User: The target is a Halobacteria protein annotated as "Polyketide cyclase / dehydrase and lipid transport".

Target sequence: MDRLVVDTVVYRPAEEVFTFLREFPGYANYSEYLERVDELDAEAGEQARYALRFSWWKLDYTARSVVTAVDEDERIEWELLGDFDAGGRWLVAERETPAGAPEWAETATAVRFEVEYAPETAHSGLVDLPRLVSLDWVIEKAKPLVEREARTVVERAAADLEGRARSVDLTVRTGADAADSAFPPEEKA

Starting minibinder sequence: GGGSALIVFLFFVLFIDYLKDEHKEEGIDVDIGDDPDDPNTIELTLTIPDDDDPDDVRVYIRRVNADDPDFFDNLFDVLDEFEYRIREWLRRHQ

Backbone model:
């Protein structure tokens, strides 16, 4: 399994950040092609499931997901159902305020979004990729776009959480750069 | 979060594969790959049989830069063009 890892810092307490991340239907307010997220009805004892509707150009696609584990204020684990062999997590942890933090920041929370995926999903998934490309190639080509989208989403979300706009410091890592990354990320003053 | 651009690009690639499969019996080919001269640019190629010479092909090459803010608009413009050229070729040869 390969990884895509996005790291950033939000200057609010970890429990506020986690509560925000836990409200999945609100994600549609921040992401350009994500039109809506619906929580699906569940039988007693079933894990929470979601339908994520993407719409772009003349196409739309609905992804289904399941939340597989929640460690309150720390971690949300999720998996995609059906078309892709992928899953991942949100990670949240309070950290030391970094040296470059805004002067108004009283606390800092590290936030990580990890996606794990089978790089050759054409062999085991419901979706086959062309022989000339792999899911890993798709992700590497999309990396600048993922970074630009993630920055926009995080700036908007951070503005809502922090009460003021700022540029964000955000890192996207893929492939070998993403393997076995520590969380929270290390930083030296 | 930041996954919607990834989903859109993934389905763009799957749509290229669909076009390739759908028309291969007519001798039409659609490919996607790297620009050999620029790692941030993807190259899309449409190959269709010439109208007058069955031993010849017409090749349309389009390049789209991933750093361009209009990247997806440019990709979808290329898809619209390729679909149009395929549809018109099929109409002339039905």
């Amino acid at each position: 399994m390969d990884r895509l890892v996005v790291d950033t810092v939000v200057y609010r307490p970890a429990e506020e950040v986690f509560t925000f991340l836990r409200e999945f239907p609100g994600y549609a307010n921040y992401s350009e092609y994500l039109e809506r997220v619906d929580e699906l009805d569940a039988e007693a004892g079933e894990q929470a499931r979601y339908a994520l509707r993407f719409s772009w150009w003349k196409l739309d696609y609905t992804a289904r997901s399941v939340v597989t584990a929640v460690d309150e204020d720390e971690r949300i684990e999720w998996e995609l159902l059906g078309d892709f062999d992928a899953g991942g997590r949100w990670l949240v942890a309070e950290r030391e305020t970094p040296a470059g933090a805004p002067e108004w920041a009283e606390t800092a929370t590290a936030v990580r979004f990890e996606v794990e995926y089978a790089p050759e999903t054409a062999h085991s998934g419901l979706v086959d990729l062309p022989r000339l490309v792999s899911l890993d190639w798709v992700i590497e080509k999309a990396k600048p776009l993922v970074e630009r989208e993630a920055r926009t989403v995080v700036e908007r979300a951070a503005a809502d959480l922090e009460g003021r706009a700022r540029s964000v410091d955000l890192t996207v890592r893929t492939g070998a750069d993403a393997a076995d990354s520590a969380f929270p990320p290390e930083e030296k003053a | 979060g930041g996954g919607s651009a990834l989903i859109v690009f993934l389905f763009f690639v799957l749509f290229i594969d669909y076009l390739k499969d759908e028309h291969k019996e007519e001798g039409i080919d659609v490919d996607i790959g790297d620009d050999p001269d620029d790692p941030n640019t993807i190259e899309l190629t449409l190959t269709i049989p010439d109208d007058d010479d069955p031993d010849d092909v017409r090749v349309y090459i389009r390049r789209v830069n991933a750093d361009d803010p209009d990247f997806f608009d440019n990709l979808f413009d290329v898809l619209d063009e390729f679909e149009y050229r395929i549809r018109e070729w099929l109409r002339r040869h039905q």

Model: Every structure and outcome discussed here is a computed prediction rather than an experimental measurement.

User: The first trial changes binder Phe76 to Ala. Is the prediction a stronger binder, a weaker binder or no change?

Model: A much stronger predicted binder. Phe76, in the second helix, rests against target Trp56 and Trp57, whereas alanine here reaches only Trp57. Binder Phe12 and Phe72 take over from Phe11 at target Trp56, and binder Phe15 gains target Leu59. Removing the bulky ring may let its neighbours settle around the tryptophans. This design becomes the baseline for further substitutions.

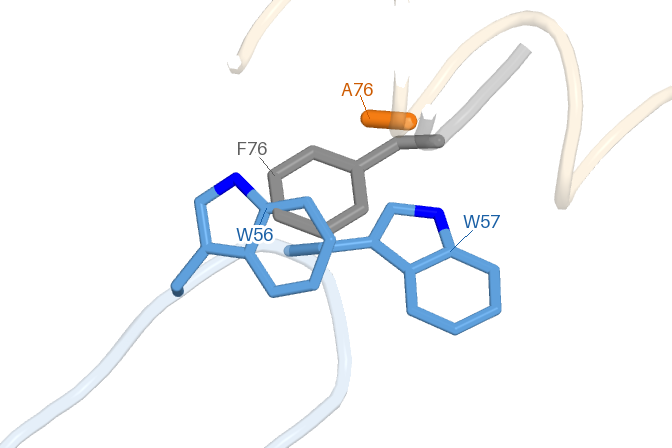
Phe76 to Ala beside target Trp56 and Trp57, with the old side chain gray, the new one orange and target residues blue. In every panel, a dashed line is a polar contact in that particular model; the text follows the consensus of the predictions, so the two can differ.

User: Is Leu6 to Ile with Asp34 to Met enhancing, neutral or detrimental for affinity?

Model: Detrimental, as modelled, so the baseline stays. In the first helix, position 6 shifts from target Ile139 to Val146. In the first strand, Asp34 has a hydrogen bond to target Trp137 and a salt bridge with Lys141, while uncharged methionine merely lies against that lysine. Losing these bonds could matter, but neither substitution is tested alone.

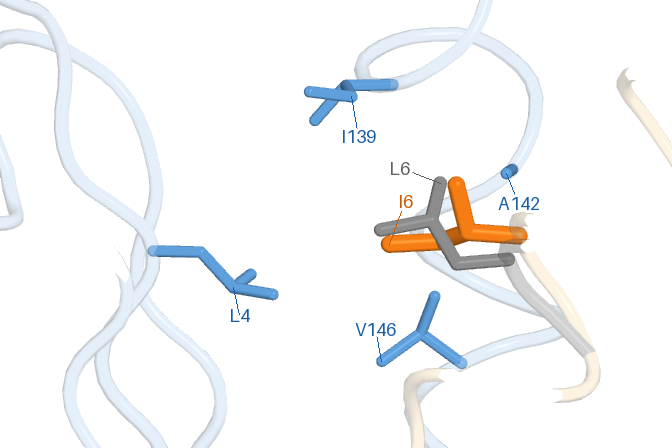
Leu6 to Ile, with target Leu4, Ile139, Ala142 and Val146.

User: Describe the change in predicted affinity from Ala66 to Leu.

Model: Predicted affinity rises. This loop residue keeps its backbone hydrogen bond to target Arg148, and the longer side chain adds contact with target Lys141 and Leu145. Leucine probably covers nonpolar surface beyond alanine's reach, including the lysine's hydrocarbon stem. Leu66 joins the baseline.

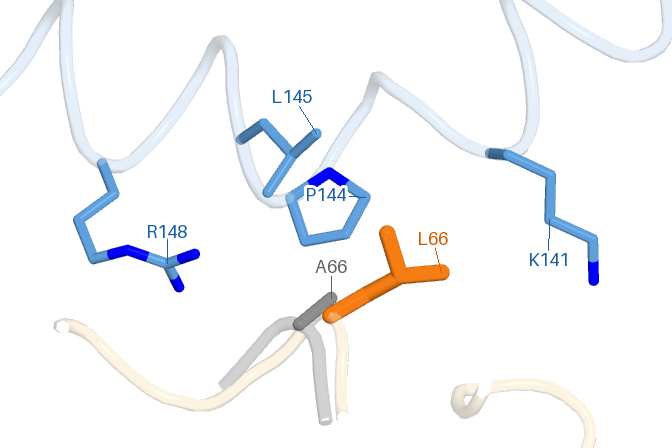
Ala66 to Leu, with target Lys141, Pro144, Leu145 and Arg148.

User: What does Asp17 to Gly do to affinity?

Model: It leaves predicted affinity about the same. Asp17, in the first helix, has no consistent target contact in this baseline, and glycine only grazes target Pro130, so little is lost or gained. Asp17 stays.

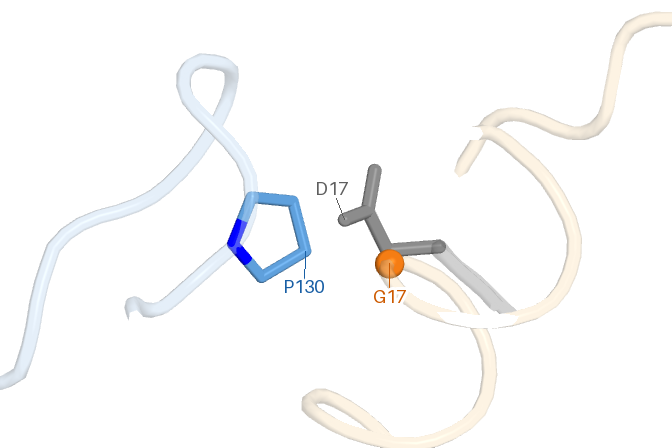
Asp17 to Gly near target Pro130.

User: Sort Glu83 to Tyr: stronger binder, weaker binder or no change?

Model: Essentially no predicted change. Glu83, in the second helix, contacts target Trp57 and forms a salt bridge with Lys58. Tyrosine gives up both and just brushes the lysine, suggesting that these interactions are dispensable. The baseline keeps glutamate.

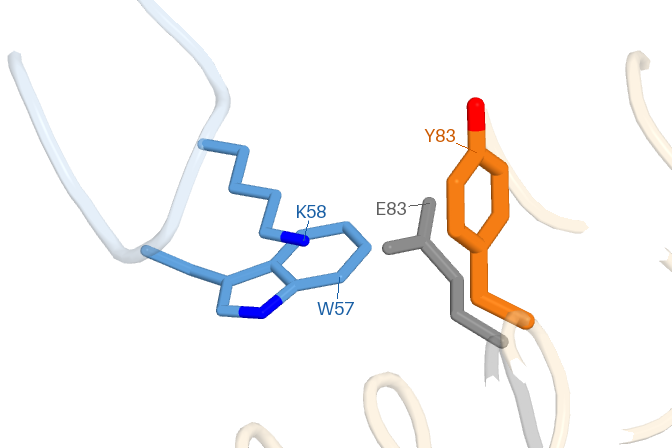
Glu83 to Tyr beside target Trp57 and Lys58.

User: Classify Gly1 to Tyr with Phe71 to His: enhancing, neutral or detrimental?

Model: Strongly detrimental in the prediction, and neither is kept. At the binder's tip, tyrosine replaces glycine's faint contacts with packing against target Tyr27, Trp90 and Val153. In the second helix, His71 retains target Leu145 and adds Arg148. However, binder Leu66 and Asp68 lose their backbone hydrogen bonds to that arginine, and binder Phe11 loses target Phe84. Disturbed loop bonding may outweigh the new packing, though either substitution could be responsible.

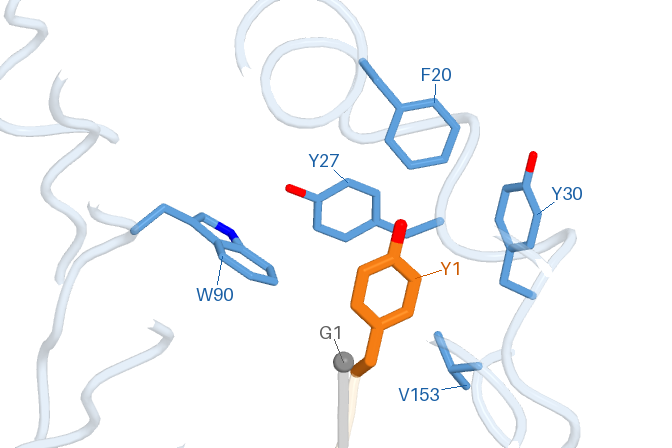
Gly1 to Tyr, with target residues including Tyr27, Trp90 and Val153.

User: How does predicted affinity respond to Ser4 to Lys?

Model: It falls. Ser4, in the first helix, hydrogen bonds through its hydroxyl to target Ser31 and Glu149. Lysine still touches both and keeps the backbone bond to Glu149, but the side-chain bonds vanish, as does contact with target Tyr33. Binder Phe11 also loses target Phe84. No salt bridge forms in exchange, so this site seems to suit a small polar group. Ser4 remains.

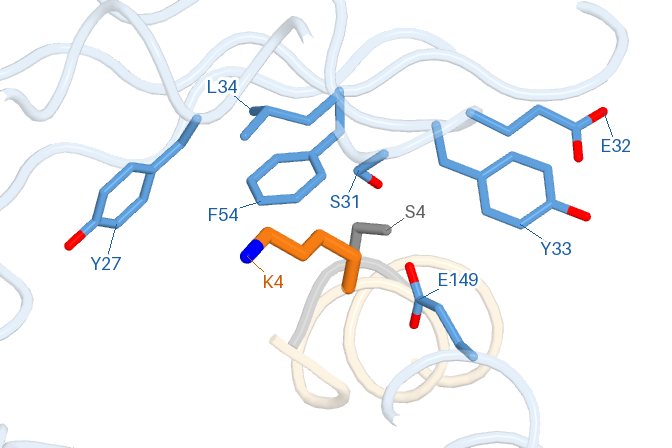
Ser4 to Lys, with target residues including Ser31, Tyr33, Phe54 and Glu149.

User: What do Phe11 to Arg and Asp67 to Tyr together do to affinity?

Model: They raise predicted affinity, and both enter the baseline. In the first helix, Arg11 maintains phenylalanine's contact with target Tyr61 but not Phe84. In the loop, Tyr67 meets target Pro144, where aspartate offered a backbone hydrogen bond to target Arg148. Aromatic rings often sit well against proline, and arginine's long stem can lie along tyrosine, but the credit belongs to the pair.

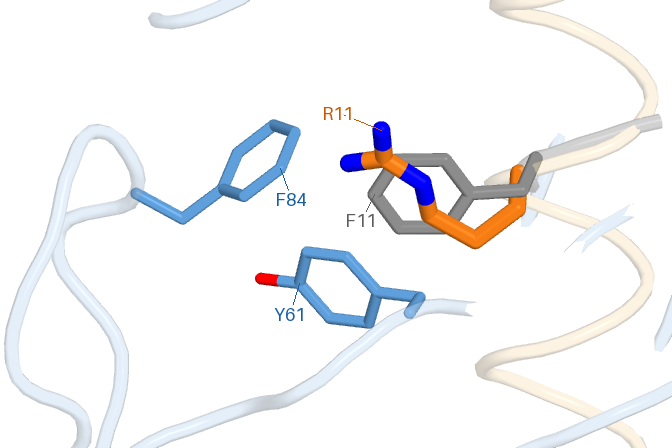
Phe11 to Arg, with target Tyr61 and Phe84.

User: Which bin fits Leu66 to Ile: stronger, weaker or unchanged?

Model: Predicted binding is about unchanged. Isoleucine preserves the loop's contacts with target Lys141, Leu145 and Arg148 and adds Pro144, while binder Ala76 loses a contact it has with target Trp56 in this baseline. Either branched hydrophobic residue appears adequate, and Leu66 stays.

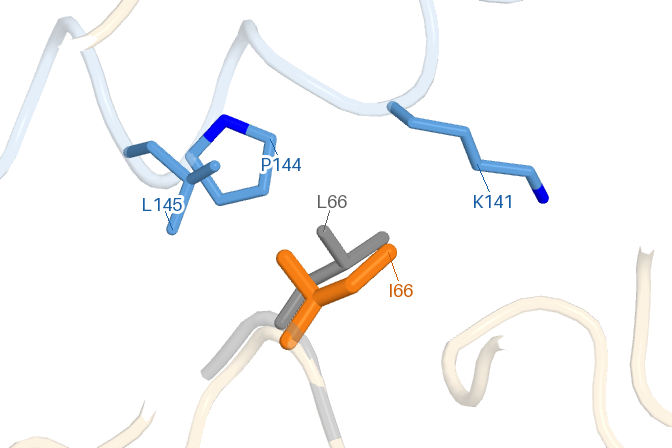
Leu66 to Ile beside target Lys141, Pro144 and Leu145.

User: Is Phe9 to Trp enhancing, neutral or detrimental?

Model: Neutral, by prediction. Phe9, in the first helix, already nestles among target Trp137, Val138, Lys141 and Leu145. Tryptophan adds target Ala142 and a hydrogen bond to the Val138 backbone, and binder Ser4 gains target Leu34. The contacts do not explain why this brings no benefit. Phe9 is retained.

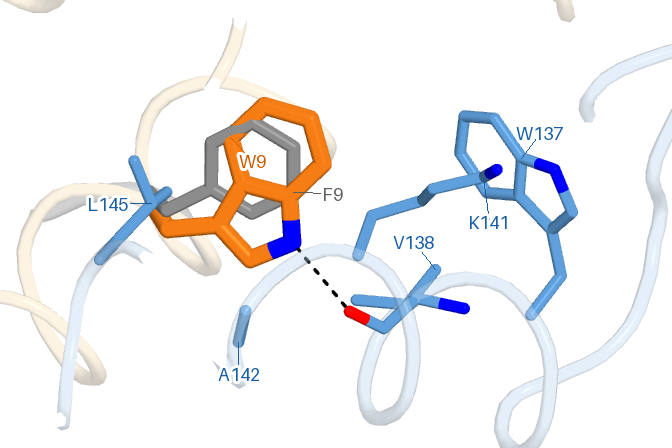
Phe9 to Trp among target Trp137, Val138, Lys141, Ala142 and Leu145.

User: Describe the effect on predicted affinity of Asp34 to Thr with Leu79 to Met.

Model: Predicted affinity holds steady, and neither is adopted. Threonine preserves the strand's hydrogen bond to target Trp137 and touches Lys141 without a salt bridge. In the second helix, Met79 keeps target Trp57 but loses Trp56. Unless the substitutions offset each other, the salt bridge looks unnecessary.

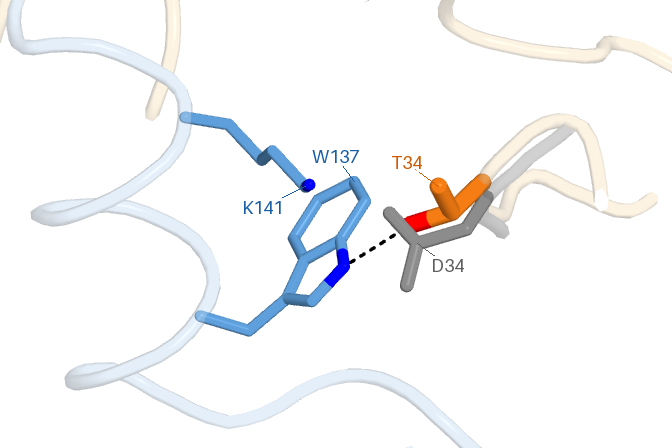
Asp34 to Thr, with target Trp137 and Lys141.

User: What happens to affinity with Asp31 to Pro and Ile32 to Leu?

Model: The pair leaves computed affinity much as it is. Both first-strand positions lose contact with target Leu132, already marginal for Asp31, while Leu32 still meets target Trp137. Hydrophobic cover for the tryptophan may be the more useful contribution. The baseline is unchanged.

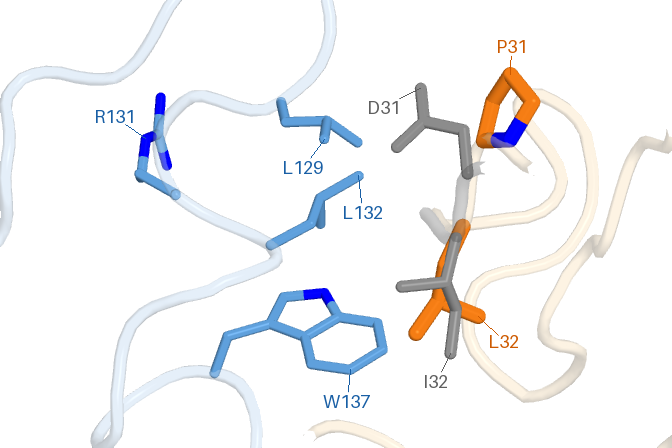
Asp31 to Pro and Ile32 to Leu, with target Leu129, Arg131, Leu132 and Trp137.

User: Does Phe71 to Gly give a stronger binder, a weaker binder or no change?

Model: A stronger predicted binder, which becomes the baseline. Glycine gives up the ring's contact with target Leu145. Binder Leu66 also loses that leucine and its backbone bond to target Arg148, and binder Ser4 loses target Tyr33. Meanwhile, binder Ala5 gains target Val146 and binder Phe9 gains target Ala142. Removing bulk may let the first helix seat better, though the contacts alone do not settle why.

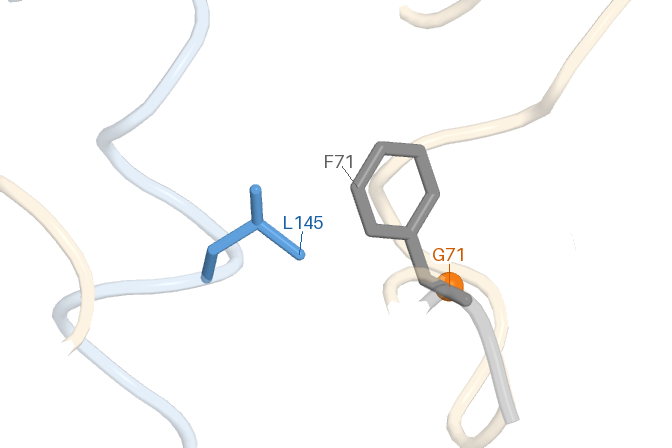
Phe71 to Gly near target Leu145.

User: How would you classify Leu14 to Phe: enhancing, neutral or detrimental?

Model: Neutral for modelled affinity. This first-helix position extends its reach from target Leu129 to include Asp128 and Pro130. Binder Leu10 also gains target Pro130, and binder Asp17 contacts target Arg131 and bonds to its backbone. Broader contact with this target loop apparently adds little, so Leu14 stays.

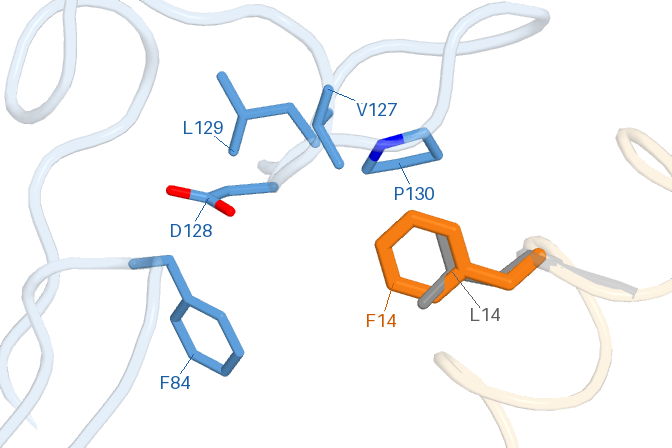
Leu14 to Phe, with target residues including Asp128, Leu129 and Pro130.

User: How does predicted affinity change with Gly33 to Trp?

Model: It stays about level. In the first strand, glycine skims target Trp137, whereas tryptophan leans on target Leu132, and binder Leu66 regains target Leu145. There seems to be room for a large ring but no reward for it. Gly33 remains.

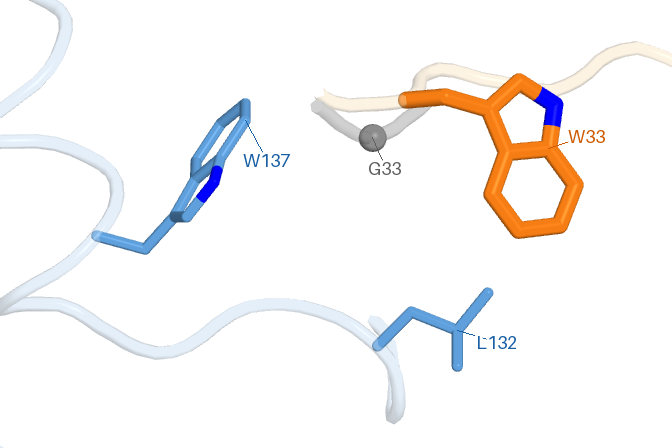
Gly33 to Trp beside target Leu132 and Trp137.

User: What does Ser4 to Met do to affinity?

Model: It reduces predicted affinity. Methionine keeps contact with target Phe54 and adds Tyr27 and Leu34, but loses the hydrogen bond to target Ser31 and the backbone bond to target Glu149. As with lysine, a longer side chain seems a poor trade for serine's hydroxyl. The baseline keeps Ser4.

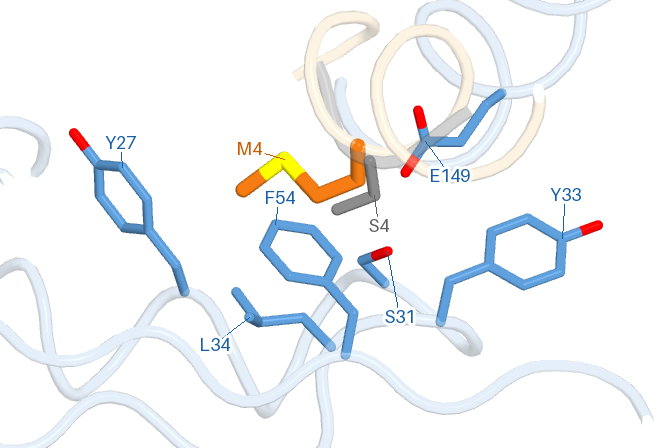
Ser4 to Met, with target residues including Tyr27, Ser31, Leu34, Phe54 and Glu149.

User: Which design is best overall?

Model: The one carrying Phe76 to Ala, Ala66 to Leu, Phe11 to Arg, Asp67 to Tyr and Phe71 to Gly. It is predicted to bind far better than the start, with a confidently modelled interface.

Final sequence: GGGSALIVFLRFVLFIDYLKDEHKEEGIDVDIGDDPDDPNTIELTLTIPDDDDPDDVRVYIRRVNLYDPDGFDNLADVLDEFEYRIREWLRRHQ

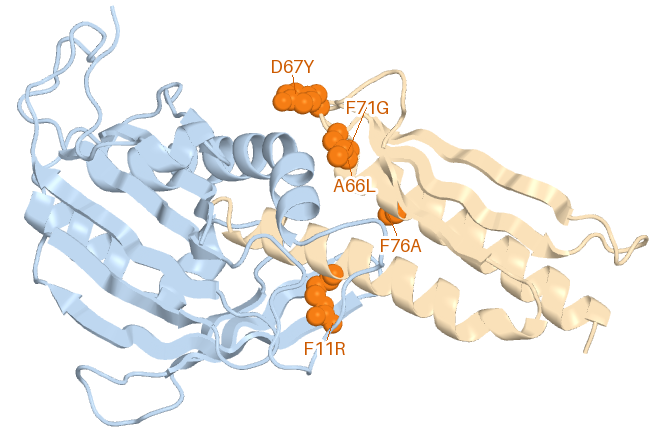
The final complex, with the target pale blue, the binder pale orange and side chains that differ from the start as orange spheres.

User: What does this target want from a binder?

Model: The predictions favor a largely hydrophobic first helix, with binder Ala5, Leu6, Phe9, Leu10 and Val13 along the target's helical stretch from Trp137 to Glu149. Binder position 4 does best with a small hydrogen-bonding serine facing target Ser31. Around target Trp56 and Trp57, the favored arrangement is nonpolar cover from binder Phe12, Phe15, Phe72 and Leu79, with a small residue at 76.

In the binder's loop, the predictions favor leucine or isoleucine at 66, and Tyr67 together with Arg11 in the first helix. Nearby, glycine outperforms phenylalanine at 71. At 34, aspartate or threonine preserves the hydrogen bond to target Trp137.

They argue against long side chains at binder position 4, phenylalanine at 71 or 76, and the pairs Tyr1 with His71 and Ile6 with Met34. Larger rings at 9, 14 and 33 add contact without improving predicted binding, so fit appears to matter more than bulk.